# Pairing a Small Binder with the Edge of an SDR Protein

The target is a short-chain dehydrogenase/reductase (SDR) from Cyanophyceae, and the sequence used here may be only one domain of it. SDR enzymes are a large family that works with NAD(P) cofactors. The binder is a minibinder of 88 residues. Every structure and every verdict below is computed from predicted models, not measured at the bench.

Target sequence: MTEEKTKIALVTGASRGLGKNTALSLAKKGVDAIVTDRNSDEEAKSVVCAIEAIGAKAVALQYVSLIKISLA

Starting design: SNLPKIYLGPIDVEDENGKEYSILVMAVDKEEAKEAVKEVLKEFPKVKNFGVEIYKGKVESPEEAANLILEYMDKVEKGELDEIKIDD

## How the starting design sits

The binder's second strand, residues 19 to 27, lies alongside a target strand and pairs with it backbone to backbone, from the target's Thr6 through Ile8 and Leu10 to Thr12. Two binder helices flank this pairing. The first reaches the target's Leu10, Ile34, Leu61 and Val64, with Glu32 near Arg38. The second runs along the target helix that holds Leu18, Asn21, Thr22, Ser25, Leu26 and Lys29. Near the target's far end, binder Glu16 forms a salt bridge with Lys68, and Phe44 covers Ile67 and Lys68.

## The pairing strand

For binding to the target, Glu16Gln/Ile23Lys/Leu24Trp/Phe44Ile is predicted to be harmful, by a wide margin. Before the edits, Glu16 holds Lys68, Ile23 lightly meets Ile8 and Leu10, Leu24 pairs through its backbone with those same two residues, and Phe44 rests on Ile67 and Lys68. Afterwards the model gives no reliable placement, so there are no new contacts to read. Putting a charged lysine beside greasy residues and removing the charge that meets Lys68 are both plausible causes, but the four edits cannot be separated. The starting design stays the working design.

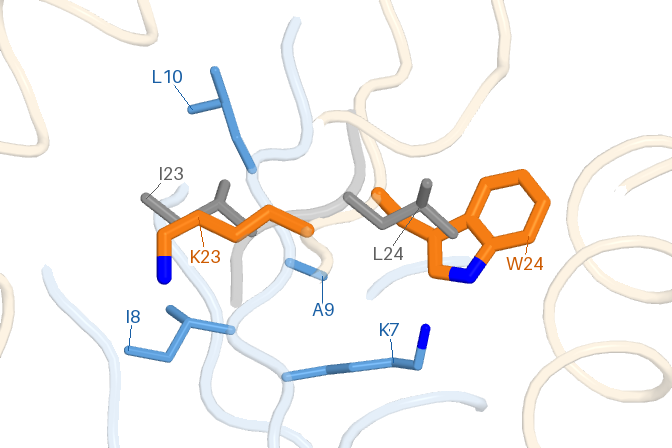
Glu16Gln/Ile23Lys/Leu24Trp/Phe44Ile, close-up of Leu24Trp and Ile23Lys, with the old side chains gray, the new ones orange and the target's Lys7, Ile8, Ala9 and Leu10 blue. In every panel, a dashed line is a polar contact in that particular model; the text counts only contacts that most of the models share.

So, the Glu20Thr variant versus the working design: the two are predicted to bind about the same. Glu20, early in the pairing strand, lies against the target's Lys5 and pairs with Thr6 through its backbone. Thr20 keeps the pairing and gives up Lys5, while its side chain hydrogen-bonds to the backbone of Glu4. One polar contact probably stands in for the other. The edit is not carried forward.

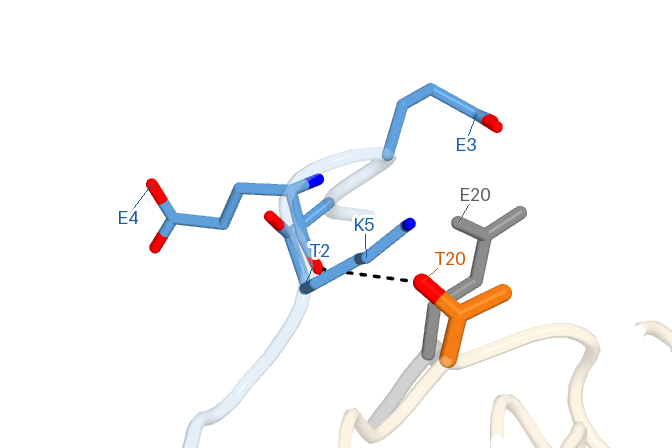
Glu20Thr, with the target's Thr2, Glu3, Glu4 and Lys5.

Against the working design, Ala27Ser is predicted to leave a better binder. Residue 27 closes the pairing strand, next to the target's Thr12. Alanine only touches that threonine; serine keeps the touch and adds a hydrogen bond to it. A small polar side chain facing another polar one is a likely reason for the gain. Ala27Ser joins the working design.

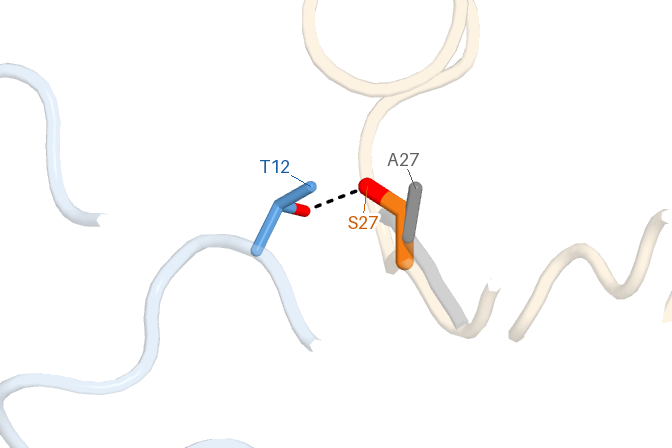
Ala27Ser, with the target's Thr12.

In the Tyr21Glu variant, recognition of the target is predicted to be much poorer. Tyr21 sits on the pairing strand with its ring against the target's Thr6 and Ile8. With glutamate there, the model no longer places the binder reliably. The likely problem is a negative charge where a large aromatic ring had covered a partly greasy surface. The edit is dropped.

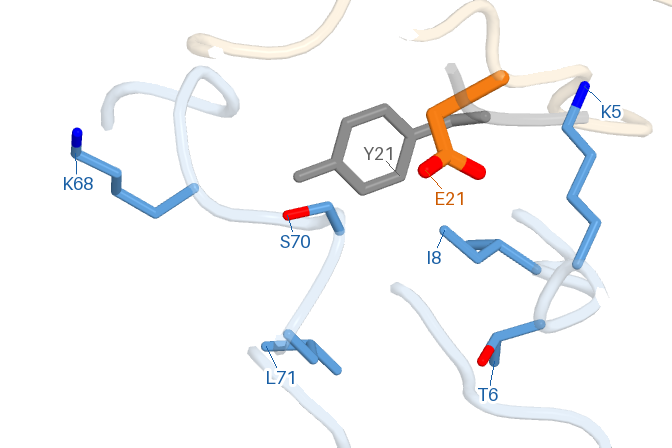
Tyr21Glu, with the target's Lys5, Thr6, Ile8, Lys68, Ser70 and Leu71.

Following Leu24Asp, this binder is expected to bind the target less tightly. Leu24 is mid-strand, and its listed contacts are backbone hydrogen bonds with Ile8 and Leu10. Asp24 keeps both, so the pairing itself does not explain the loss. A charge placed in a greasy stretch may be the cost. Nearby, binder Lys19 also loses a hydrogen bond to the backbone of Leu71. The working design keeps Leu24.

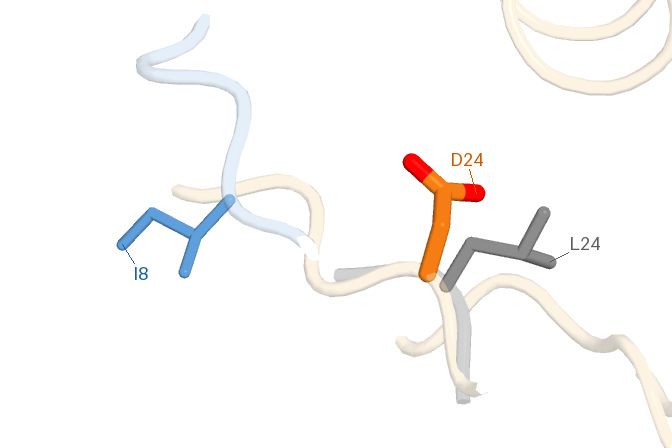
Leu24Asp, with the target's Ile8.

For binding to the target, Leu24Val is predicted to be beneficial. The backbone bonds to Ile8 and Leu10 persist here too, but valine stays greasy while being smaller than leucine. Around it, Tyr21 and Phe44 come to rest on the target's Ile67, while Tyr21 leaves Ile8 and Met26 leaves Leu18. The smaller side chain may allow that resettling, though the contacts do not prove it. Leu24Val is carried forward.

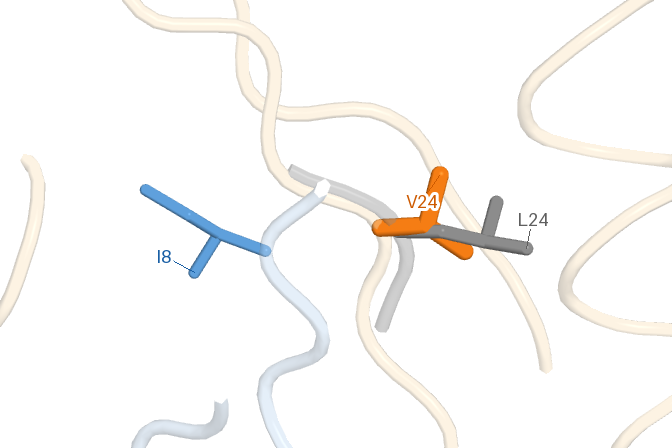
Leu24Val, with the target's Ile8.

## The second helix and its neighbors

So, the Pro62Asp variant versus the working design: they are predicted to bind about equally well. Pro62, at the start of the second helix, touches the target's Leu18 and Asn21. Asp62 keeps Asn21 and lets go of Leu18. Losing a greasy contact while keeping a polar neighbor could plausibly balance out. The edit is not kept.

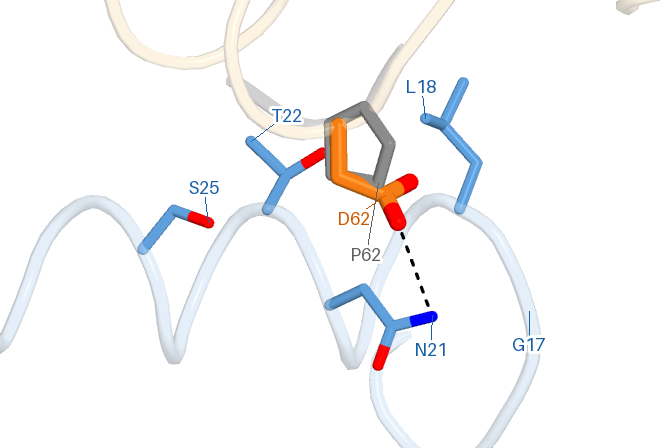
Pro62Asp, with the target's Gly17, Leu18, Asn21, Thr22 and Ser25.

Against the working design, Val24Thr/Glu43Gln/Glu63Asp/Ala66Leu is predicted to leave a far poorer binder. Thr24 still pairs with Ile8 and Leu10. Gln43, on the first helix, trades contact with Val64 and Ser65 and a backbone bond to Lys68 for side-chain bonds to the backbone of Ile67 and Ile69. Asp63 has no lasting contact, where Glu63 had only a faint one with Ser25. Ala66 had rested on Ser25, Leu26 and Lys29, but Leu66 holds none of them. The larger leucine may not fit so close to the target helix, yet the blame cannot be assigned to one edit. None is kept.

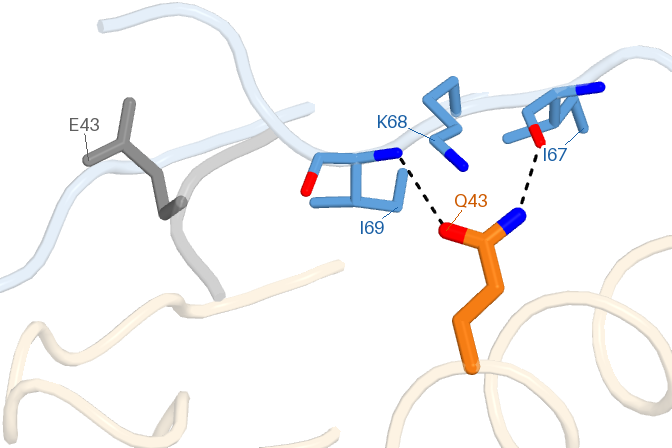
Val24Thr/Glu43Gln/Glu63Asp/Ala66Leu, close-up of Glu43Gln with the old binder laid onto the new pose and the target's Ile67, Lys68 and Ile69.

In the Tyr21Glu variant, now built with Ser27 and Val24 in place, recognition of the target is predicted to be poorer. In this working design Tyr21 lies on the target's Ile67 and Ala72. Glu21 gives up both for a slight contact with Ile8, and neighboring Ser22 also leaves Lys5. As before, a charge seems a poor replacement for an aromatic ring here. Tyr21 stays.

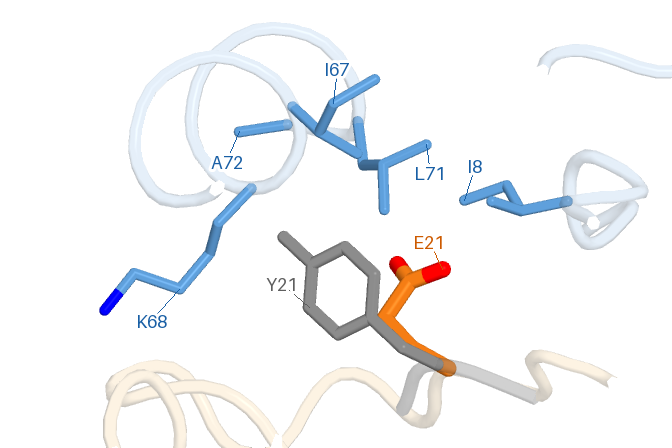
Tyr21Glu, with the target's Ile8, Ile67, Lys68, Leu71 and Ala72.

## From the strand's end to the first helix

Following Ser27Ala, this binder is expected to bind the target less tightly. The edit restores the original alanine, which still touches Thr12 but cannot make serine's side-chain hydrogen bond. That missing bond is the likeliest reason, matching the earlier result at this position. Ser27 remains.

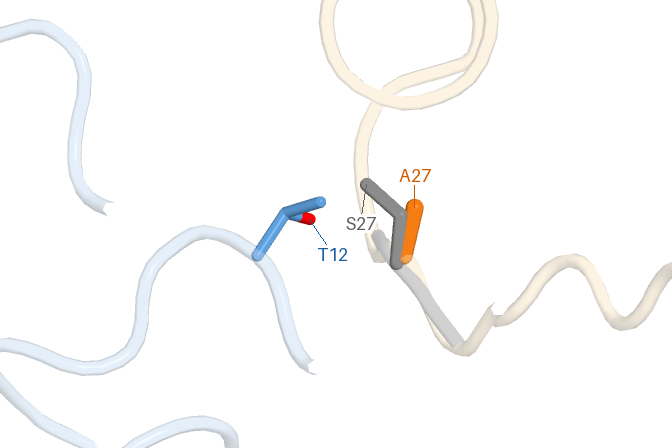
Ser27Ala, with the target's Thr12.

For binding to the target, Ser22Gln/Ser27Thr/Val40Glu/Asn67Tyr is predicted to be very harmful. Beforehand, Ser22 touches Lys5, Ser27 bonds to Thr12, Val40 lightly meets Leu10, Ile34, Leu61, Val64 and Ile67, and Asn67 hydrogen-bonds to Lys29. Afterwards the binder has no dependable position in the model. A charged Glu40 among so many greasy residues is a reasonable suspect, but nothing isolates it. All four edits are dropped.

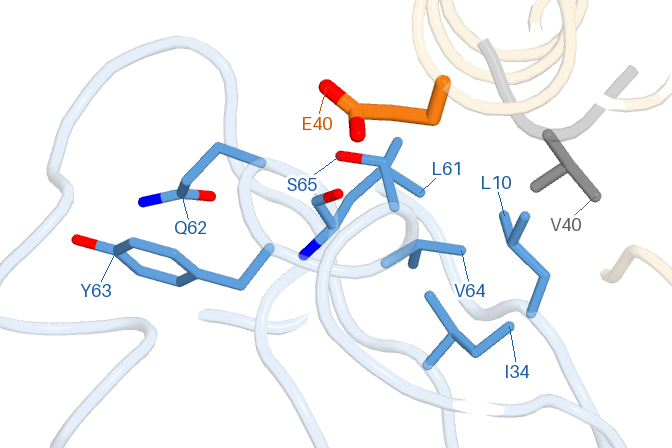
Ser22Gln/Ser27Thr/Val40Glu/Asn67Tyr, close-up of Val40Glu with the target's Leu10, Ile34, Leu61, Gln62, Tyr63, Val64 and Ser65.

So, the Val24Pro variant versus the working design: the variant is predicted to bind far more weakly. Val24 pairs with both Ile8 and Leu10, whereas Pro24 keeps only the bond to Leu10 and leans on Ala9. Proline has no backbone N-H to offer, which probably costs the strand part of its pairing. Val24 stays.

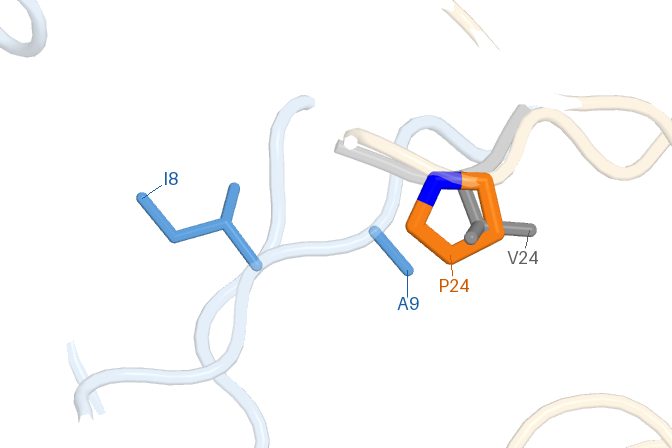
Val24Pro, with the target's Ile8 and Ala9.

Against the working design, Tyr21Arg/Ile23Phe/Val24Phe/Val40Leu is predicted to leave a poorer binder. Arg21 swaps Ile67 and Ala72 for a side-chain bond to the backbone of Leu71. Phe23 keeps Ile8 and adds Ile34, Phe24 keeps its pairing and touches Lys7, and Leu40 settles on Leu10 and Leu61. Elsewhere, Pro4 loses Leu18, Asp15 loses Lys68 and Val25 loses Leu10. The added bulk may disturb these neighbors, but the edits came together and the new contacts alone would not foretell a loss. None is carried forward.

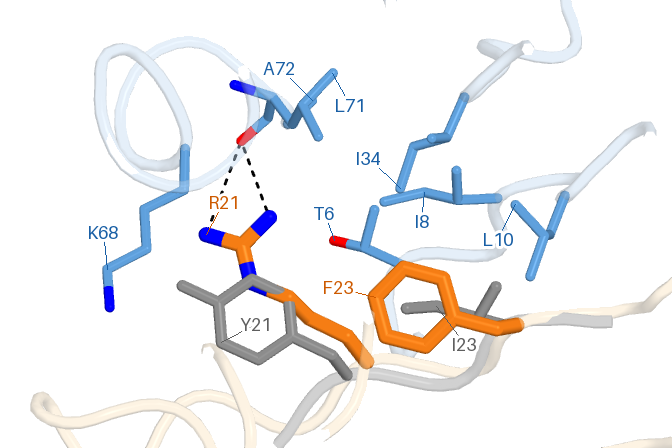
Tyr21Arg/Ile23Phe/Val24Phe/Val40Leu, close-up of Tyr21Arg and Ile23Phe with the target's Thr6, Ile8, Leu10, Ile34, Lys68, Leu71 and Ala72.

In the Val24Leu/Met26Ile/Ala36Ile/Pro62Asp variant, recognition of the target is predicted to be much poorer. Leu24 and Ile26 keep their backbone pairing, but Ile26 exchanges Thr22 for Val11. Ile36, on the first helix, keeps Leu10 and adds Thr12 and Leu61. Asp62 leaves Leu18's side chain and Asn21 for Gly17 and a bond to Leu18's backbone. Meanwhile Glu39 loses Leu61 and Ala65 loses Thr22. Extra bulk at 36 may crowd its surroundings, though the group cannot be untangled. The working design is unchanged.

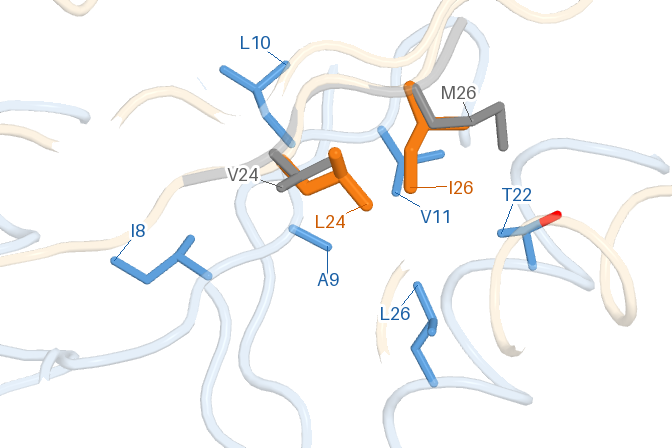
Val24Leu/Met26Ile/Ala36Ile/Pro62Asp, close-up of Met26Ile and Val24Leu with the target's Ile8, Ala9, Leu10, Val11, Thr22 and Leu26.

## The rim of the first helix

Following Glu32Gln, this binder is expected to bind the target less tightly. Glu32 touches Thr12 and forms a salt bridge with the target's Arg38. Gln32 still touches both residues and gains a bond to the backbone of Gly13, but being neutral, it cannot keep the salt bridge. That lost charge pairing probably matters more than the new bond. Glu32 stays.

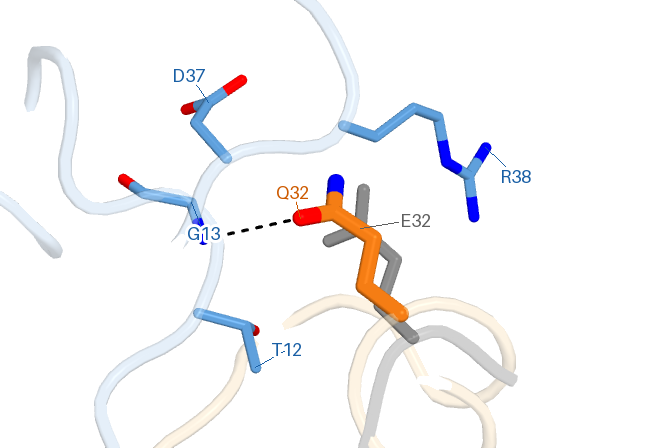
Glu32Gln, with the target's Thr12, Gly13, Asp37 and Arg38.

For binding to the target, Glu39Asp is predicted to be inconsequential. Glu39 rests on Leu61, and so does Asp39. The charge is the same and the side chain only slightly shorter, which fits the lack of change. The edit is not carried forward.

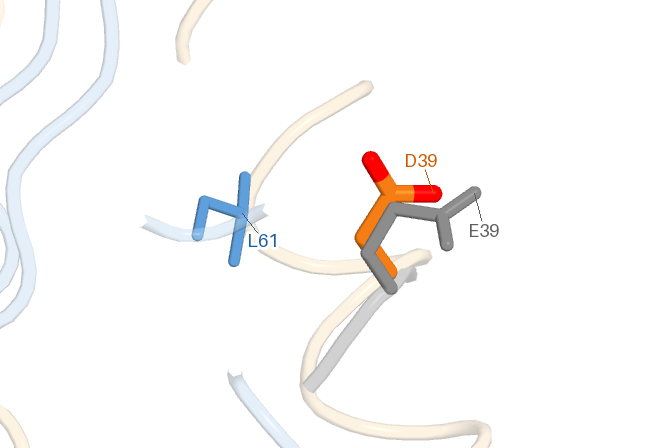
Glu39Asp, with the target's Leu61.

## Both strands and the second helix together

So, the Asp12Glu/Ser22Asn/Pro62Asp/Tyr72Ile variant versus the working design: the variant is predicted to bind more tightly. Glu12, on the first strand, gains a faint contact with Lys5. Asn22 keeps Lys5 and shows backbone pairing with Thr6 and Ile8. Asp62 gives up Leu18, keeps Asn21, and adds Thr22 and a hydrogen bond to Ser25. Residue 72 has no lasting target contact before or after. The added polar contacts may help, but the credit belongs to the group. All four edits are carried forward.

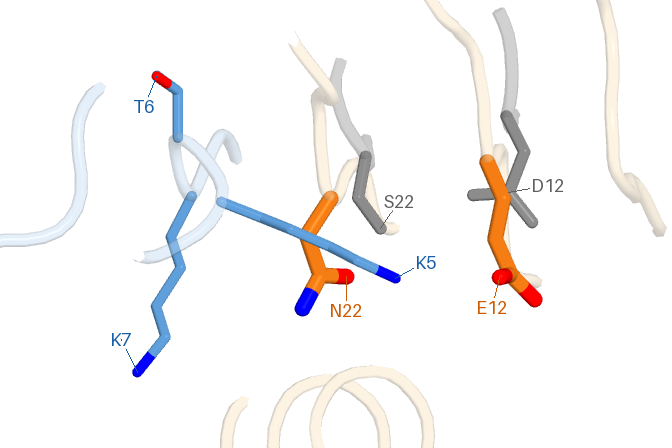
Asp12Glu/Ser22Asn/Pro62Asp/Tyr72Ile, close-up of Ser22Asn and Asp12Glu with the target's Lys5, Thr6 and Lys7.

This last variant is the overall best, and it is predicted to bind far better than the starting design. It differs from the start by Asp12Glu, Ser22Asn, Leu24Val, Ala27Ser, Pro62Asp and Tyr72Ile.

Final design: SNLPKIYLGPIEVEDENGKEYNIVVMSVDKEEAKEAVKEVLKEFPKVKNFGVEIYKGKVESDEEAANLILEIMDKVEKGELDEIKIDD

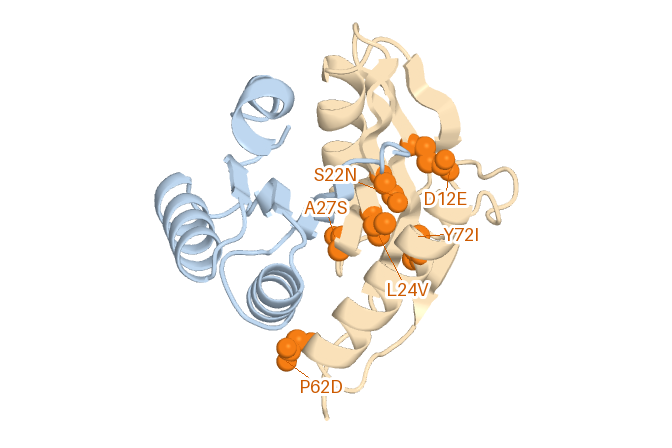
The whole final complex, with the target pale blue, the binder pale orange and the side chains that differ from the start shown as orange spheres.

## What this target wants from a binder

The predictions favor a strand that pairs cleanly with the target from Thr6 to Thr12. At binder position 24, in the middle, they favor a compact greasy residue: valine beats leucine, while aspartate and proline both lose. Threonine, phenylalanine and tryptophan appear there only in losing groups, so their own effects are unknown. Position 21 favors tyrosine's broad ring; glutamate loses in two backgrounds, and arginine was tried only in a group. Position 27 favors serine, whose hydrogen bond to Thr12 is tested in both directions.

On the first helix, position 32 favors a negative charge to meet Arg38, while position 39 accepts either acid beside Leu61. Position 40 faces greasy residues, so a charge there looks risky, though it was never tried alone. The salt bridge from Glu16 to Lys68 survives into the final design and seems worth keeping, with the same caution.

On the second helix, position 62 tolerates proline or aspartate when changed alone, and aspartate's value seems to depend on its companions. Small Ala66 sits close to the target helix, so added bulk there is a doubtful choice. Overall, the predictions favor keeping the strand pairing intact, matching the target's positive charges with acids, and keeping charge and proline out of the strand's middle.